# Mutating a minibinder against a Moraxella Mor family protein

A lone phenylalanine sits near one end of a mostly helical site on the target, a Moraxella protein of the Mor transcription activator family. The rest of the site mixes aliphatic, small polar and charged side chains.

The target sequence, which may be one domain of the protein: MKVDIHTMTHTDTITDMLPEQIKELACLIGLTATLTLVDKFGGLSFEMPHSTNTKNGKWLVRELGADIANVLIDRHKGEKLYINNCDALRVYLRNQALVGAILACMETGTSQHRAIQETAPVFGITERRAYEILKEMTAGKAQLNLF

The starting design, a minibinder of 94 residues: QLSPRRLKRIFLRIIRRALRKSGGAPSNFEQIAEFFEELAKEFVKPAKKLPKGDRARFRPLFLEFLKRLYKFFNSGDDYDFEDFFDDFEAEFLQ

Predicted starting complex, target first:
Amino acid sequence: MKVDIHTMTHTDTITDMLPEQIKELACLIGLTATLTLVDKFGGLSFEMPHSTNTKNGKWLVRELGADIANVLIDRHKGEKLYINNCDALRVYLRNQALVGAILACMETGTSQHRAIQETAPVFGITERRAYEILKEMTAGKAQLNLF
Amino acid sequence: QLSPRRLKRIFLRIIRRALRKSGGAPSNFEQIAEFFEELAKEFVKPAKKLPKGDRARFRPLFLEFLKRLYKFFNSGDDYDFEDFFDDFEAEFLQ
């Protein structure tokens, strides 16, 4: 038995959870490059260089490629840019992985309670919190068939 | 009845299939999350086809991989997914 995870696309859900600054970057350079920027530079106060020839410019080119680096420089040169770490999205993705793991373990023949007991420590959360997450992420989206 | 070594080889095949369906080696946290989703989907299909006793034996392998993958996902380390997976595979097969 399978549980439907979403009624929306994965990309739409991710975009909706982005801070406004990050949505604007996604419009400028695309979602994939934006998430790479967040992955590599998230939580940093980054001084945007005036060209690709500086230390920070070379760093941008290395991580994002010259085309994207130049777009960022053209838009933001000389700015000190705090790149949001996107904690809400990271928590959502962790929770999505947890729910997937719980449901996958149940398909091996274990109860929901046992599946939660086994998966919650993997993600470093309590059993109570894992149960709440499971209820929250499956409520009103799709029927959960639990044996 | 599957031997432990054959069980591990089948599980590695499940992981590789999930990697292919998620677009290959992930390079950012969102692509790792897509791999998590595909792994859970791919794990369920073969597990349902096995006898009950063999099905249950896959669960600890799945949980161990998830634990290592989650640590990788949250680490600040410089090495990439390919290095992570090579290390996992070497340790997993002995």

All structures and binding effects described here were predicted by computation, and none is an experimental result. Each trial mutated the parent sequence, meaning the best binder design up to that point, and was judged against it.

## Trial 1: Phe29Met+Tyr70Asp

With Phe29Met+Tyr70Asp, the modelled interface deteriorated sharply. Phe29, in the binder's second helix, had rested against target Val38, Leu89 and Arg90, whereas methionine reached Leu93. In the third helix, binder Tyr70 had met target Arg94 and Phe123, whereas aspartate touched Val122. The binder also shifted. Removing two aromatic rings probably cost nonpolar packing, but their effects could not be separated. The starting design remained the parent sequence.

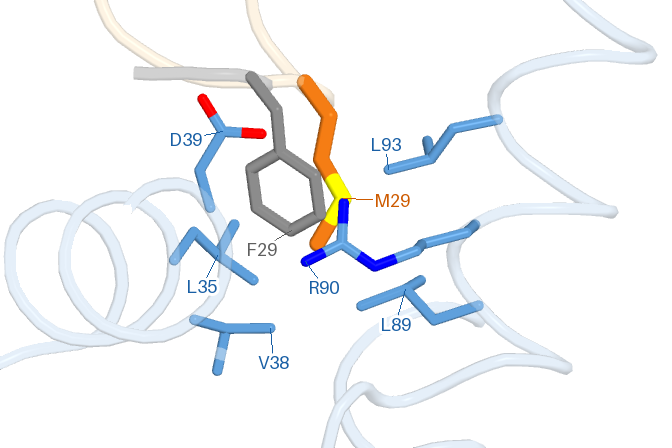
Phe29Met is shown near target Val38, Leu89, Arg90 and Leu93, with the old side chain gray, the new one orange and the target's residues blue. Throughout, dashed lines are the polar contacts of just the one model drawn; the description keeps to bonds found in a majority of the models.

## Trial 2: Ala40Pro+Leu66Val

Ala40Pro+Leu66Val caused a large deterioration in the modelled interface and was discarded. Binder Ala40, in the second helix, had faced target Gly100, and proline added Leu103 and Ala104. In the third helix, valine kept Leu66's contact with target Ala101 and added Phe123. Proline lacks the backbone hydrogen that a helix uses for hydrogen bonding, so strain may have outweighed the new contacts, although this trial isolated neither mutation.

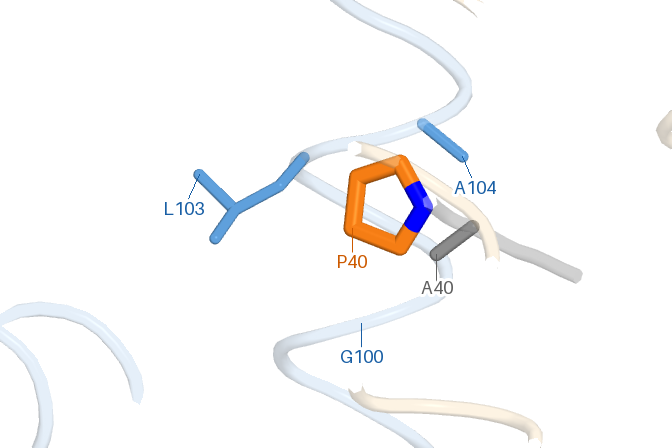
Ala40Pro is shown with target Gly100, Leu103 and Ala104.

## Trial 3: Phe29Ser

Under Phe29Ser alone, the modelled interface deteriorated greatly. The ring's contacts with target Val38, Leu89 and Arg90 gave way to hydrogen bonds from the serine's side chain and backbone to target Asp39. Polar groups must give up water to form such bonds, so the gain probably could not repay the loss of a large hydrophobic group. The binder kept Phe29.

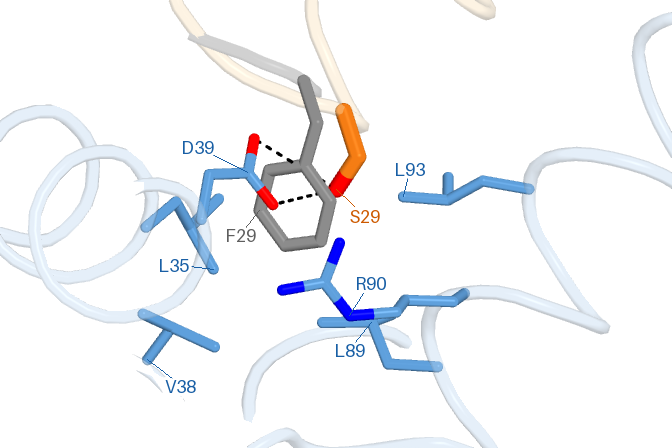
Phe29Ser appears among target Val38, Asp39, Leu89 and Arg90.

## Trial 4: Phe29Ile+Lys67Leu

Phe29Ile+Lys67Leu made the modelled interface deteriorate severely, and neither mutation was retained. Binder Phe29 had lain against target Val38, Leu89 and Arg90, and binder Lys67, in the third helix, against target Val122. The variant could not be placed reliably on the target, leaving no new contacts to interpret.

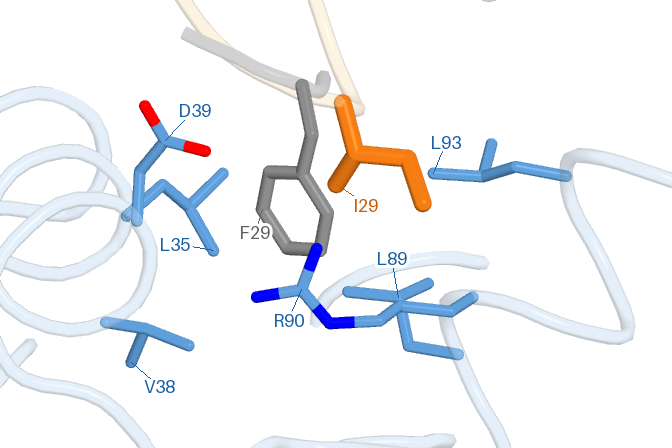
Phe29Ile is overlaid on the earlier design's pose, near target Val38, Leu89, Arg90 and Leu93.

## Trial 5: Lys67His

After Lys67His, the modelled interface deteriorated markedly, so the lysine stayed. Histidine preserved the contact with target Val122, hydrogen bonded to that residue's backbone and reached Phe123. However, the binder moved: its Phe29 lost target Arg90, and its Arg59 lost both a hydrogen bond to target Thr108 and packing against Glu118. A local gain appeared to have been paid for elsewhere.

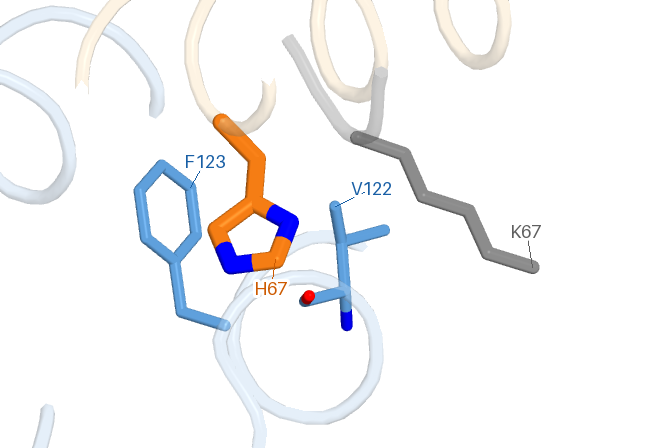
Lys67His is shown beside target Val122 and Phe123.

## Trial 6: Lys48Arg

Lys48Arg led the modelled interface to deteriorate and was dropped. At this position in the binder's second helix, both lysine and arginine formed a salt bridge with target Glu107. Some distance away, binder Tyr70 lost touch with target Arg94. The contacts offered no clear reason why a swap that preserved the charge fared worse.

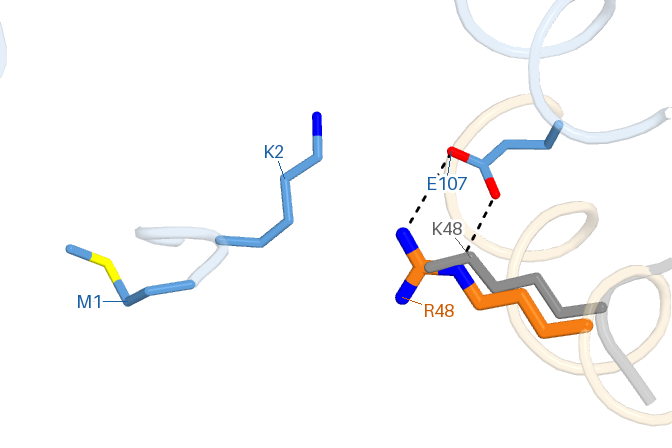
Lys48Arg is drawn with target Met1, Lys2 and Glu107.

## Trial 7: Lys67Phe

With Lys67Phe, the modelled interface deteriorated steeply, and the parent sequence stood. The ring added target Phe123 to the lysine's contact with Val122, but the binder shifted again. Its Phe29 lost target Arg90, its Glu30 lost target Ile14, and its Arg59 lost the hydrogen bond to target Thr108. As with histidine, fitting a ring here seemed to disturb the rest of the interface.

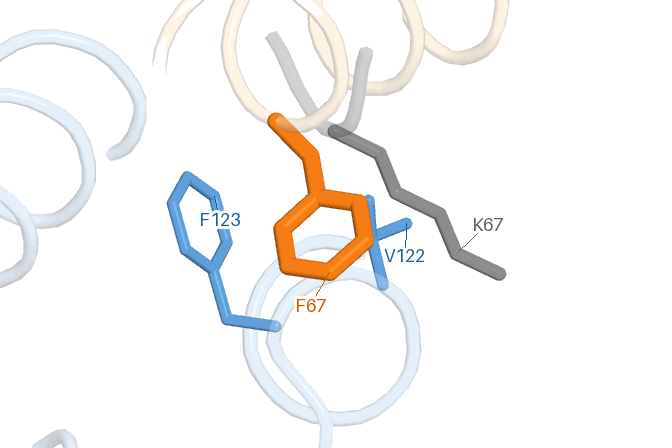
Lys67Phe is shown by target Val122 and Phe123, with the old binder superimposed on the new pose.

## Trial 8: Val44Ala

Val44Ala brought a deterioration of the modelled interface and was set aside. Valine, in the binder's second helix, had spanned target Ala104 and Glu107, while alanine reached only Glu107. The binder moved, making some contacts and breaking others, including that of its Phe29 with target Leu89. Valine's two extra carbons may have helped seat the helix against the small target alanine.

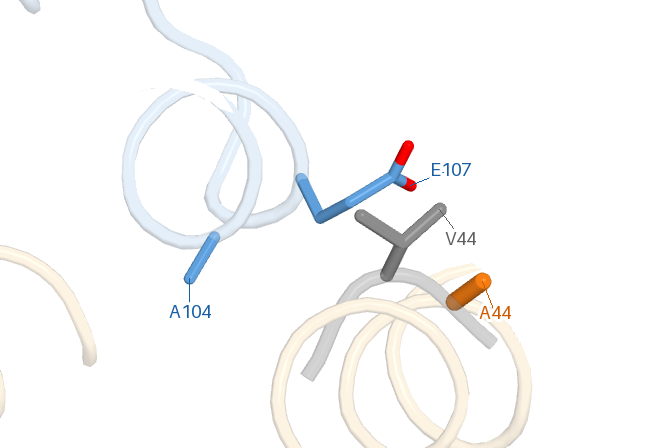
Val44Ala appears with target Ala104 and Glu107.

## Trial 9: Glu34Ser+Leu66Ala

With Glu34Ser+Leu66Ala, the modelled interface improved greatly, and this variant became the parent sequence. Binder Glu34, in the second helix, had leaned on target His10, which serine only grazed. Binder Leu66 had met target Ala101, whereas alanine just brushed Val122. Elsewhere, binder Glu30 gained a hydrogen bond to target His10 and binder Phe36 reached target Ala101, although binder Arg59 lost its packing against target Glu118. Shorter side chains may have let their neighbours settle more comfortably, but neither mutation could be credited alone.

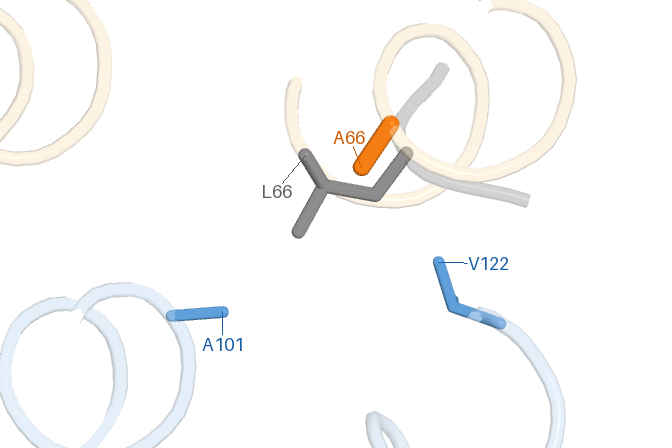
Leu66Ala is shown with target Ala101 and Val122.

## Trial 10: Val44Asn+Leu63Asn

Val44Asn+Leu63Asn made the modelled interface deteriorate sharply and was not carried forward. Binder Val44 had faced target Ala104 and Glu107 in the starting design, and Leu63, in the third helix, touched target Cys105 and Glu118 in the parent sequence. No dependable arrangement of the new complex emerged. Polar amides plausibly suited these packing positions poorly, though either could have dominated.

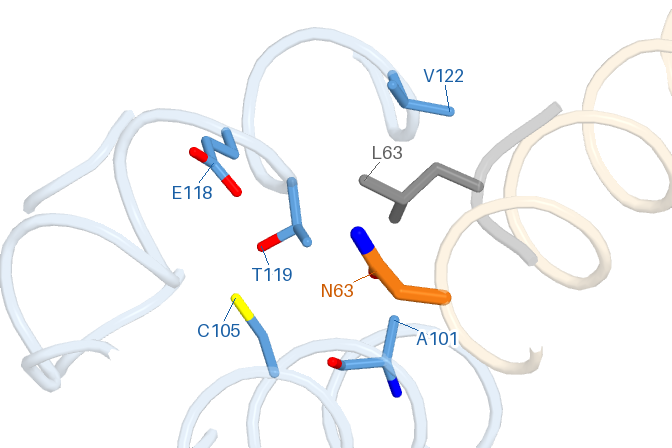
Leu63Asn is drawn among target Ala101, Cys105, Glu118, Thr119 and Val122.

## Trial 11: Ala40Pro

When Ala40Pro was made by itself, the modelled interface deteriorated severely, so alanine remained. It had sat against target Gly100, whereas the proline variant had no trustworthy placement. Both designs carrying Pro40 had now fared badly, consistent with proline distorting the binder's second helix where it ran close to the target.

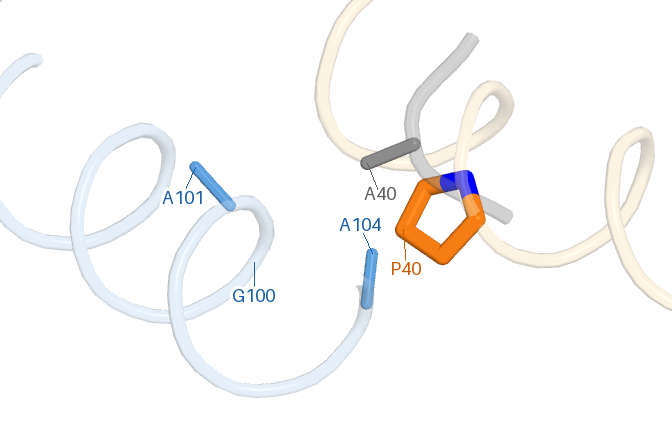
Ala40Pro is overlaid on the earlier design's pose, next to target Gly100, Ala101 and Ala104.

## Trial 12: Ser34Pro

Ser34Pro produced a large deterioration in the modelled interface and was rejected. Serine had only skimmed target His10, and proline made no consistent target contact. The losses spread further, with binder Asn28, Ala40 and Phe62 parting from target Thr36, Gly100 and Cys105, respectively. That pattern suggested a disturbed helix, since the serine had little direct contact to lose.

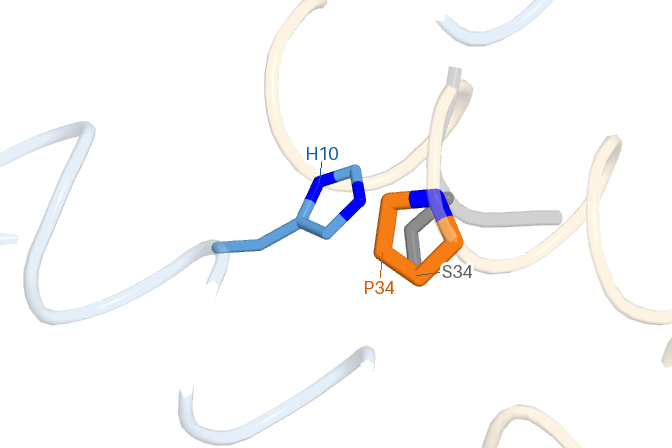
Ser34Pro is shown with target His10.

## Trial 13: Asn28Val+Phe62Thr

Following Asn28Val+Phe62Thr, the modelled interface deteriorated greatly, leaving the parent sequence unchanged. Asn28, in a binder loop, had hydrogen bonded to the backbone of target Thr32 and touched Leu35, Thr36 and Asp39. Phe62, in the binder's third helix, had covered target Ala101 and Cys105. Valine has no polar side chain and threonine has no ring, so either loss could have mattered, but the variant's position was too uncertain to tell.

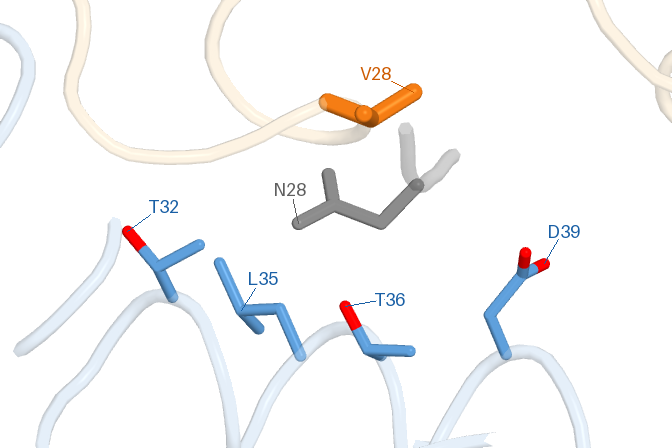
Asn28Val is superimposed on the earlier design's pose, beside target Thr32, Leu35, Thr36 and Asp39.

## Trial 14: Tyr70Gln

Tyr70Gln caused the modelled interface to deteriorate markedly, and tyrosine was kept. Both side chains touched target Phe123, so a change of partner did not explain the result. One reading is that a broad aromatic ring matched the target's phenylalanine better than a flexible amide did, which would also fit the earlier variant containing Tyr70Asp.

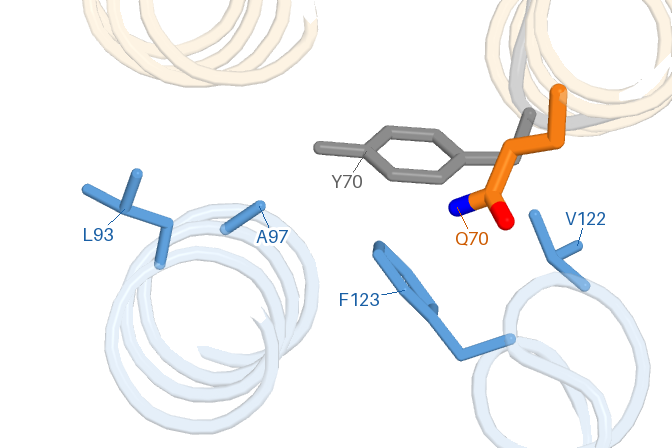
Tyr70Gln appears near target Leu93, Ala97, Val122 and Phe123.

## Trial 15: Lys67Leu

With Lys67Leu alone, the modelled interface deteriorated steeply, and the mutation was discarded. Lysine had rested on target Val122, but the leucine variant could not be positioned with confidence. Histidine, phenylalanine and leucine had now each fared poorly, suggesting that this position favored lysine's slender, flexible chain or its charged tip.

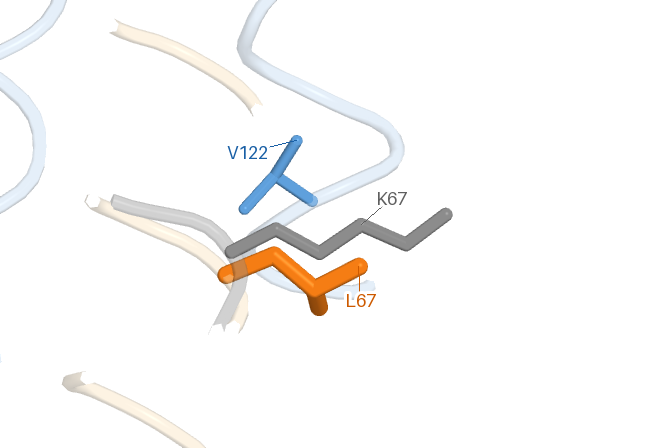
Lys67Leu is drawn beside target Val122.

## Trial 16: Ala47Asn+Leu63Ile

Ala47Asn+Leu63Ile led to a severe deterioration of the modelled interface and was dropped. Ala47, in the binder's second helix, had touched target Thr108, while binder Leu63 had met target Cys105 and Glu118. No reliable complex was predicted. Asparagine may have crowded a tight spot, or isoleucine's branch near the backbone may have altered the packing.

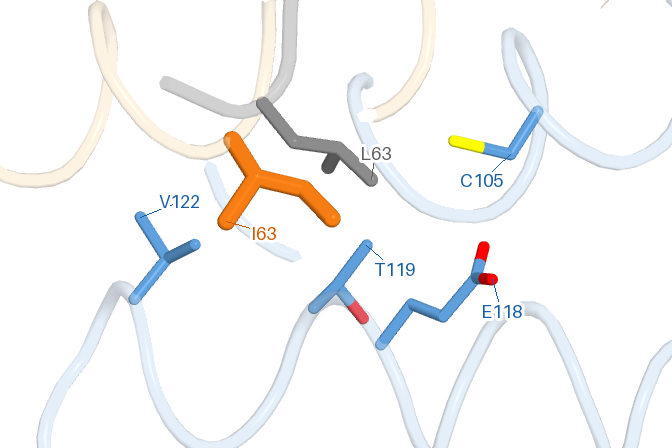
Leu63Ile is overlaid on the earlier design's pose, among target Cys105, Glu118, Thr119 and Val122.

## Trial 17: Glu30Ile

After Glu30Ile, the modelled interface improved, and the mutation joined the parent sequence. Glutamate, in the binder's second helix, had hydrogen bonded to target His10 while lying against Ile14, Leu35 and Leu93. Isoleucine gave up that bond, kept those nonpolar partners and added Leu89. Nearby, binder Phe29 gained target Cys86, while binder Asn28 lost its hydrogen bond to target Thr32. A hydrocarbon side chain probably suited this greasy patch better than a charged one.

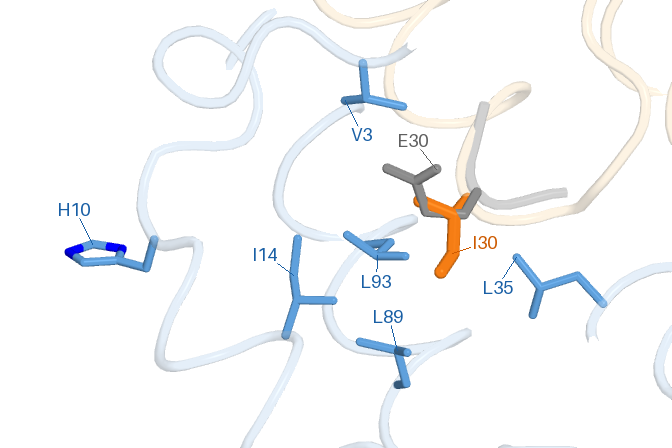
Glu30Ile is shown among target His10, Ile14, Leu35, Leu89 and Leu93.

## Glu30Ile+Glu34Ser+Leu66Ala together

The best design overall carried Glu30Ile+Glu34Ser+Leu66Ala. Its modelled interface had improved greatly over the start and was predicted with confidence.

Its sequence: QLSPRRLKRIFLRIIRRALRKSGGAPSNFIQIASFFEELAKEFVKPAKKLPKGDRARFRPLFLEFAKRLYKFFNSGDDYDFEDFFDDFEAEFLQ

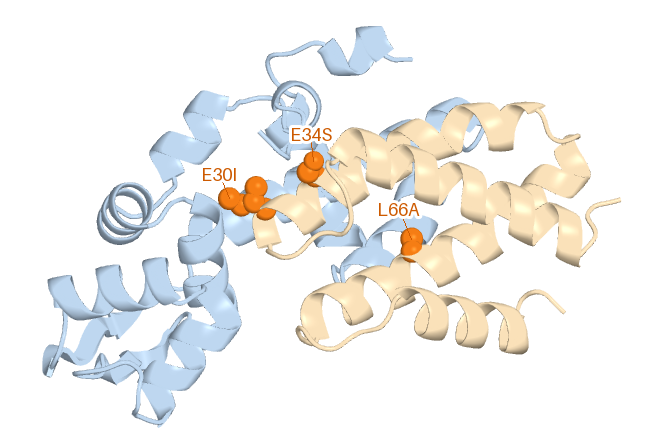
The whole final complex is shown with the target pale blue, the binder pale orange and the side chains of Glu30Ile+Glu34Ser+Leu66Ala as orange spheres.

## What this target wanted from a binder

The predictions favored hydrophobic side chains against the target patch around Leu35, Leu89 and Leu93, supplied by binder Phe29 and Ile30. Around target Val122 and Phe123, they favored a flexible lysine at binder position 67 and an aromatic tyrosine at 70. Along the binder's second helix, valine was preferred to alanine at 44, and lysine to arginine at 48. Small residues at binder positions 34 and 66 were favored as a pair. Support for keeping binder Asn28, Ala47, Phe62 and Leu63 came only from double mutations, and binder Arg59, which formed a salt bridge with target Glu118, was never varied.

The predictions disfavored proline at binder positions 34 and 40, a ring or leucine at 67, and polar side chains in place of the rings at 29 and 70. They also argued against gaining a local contact at the price of shifting the binder away from contacts it already had.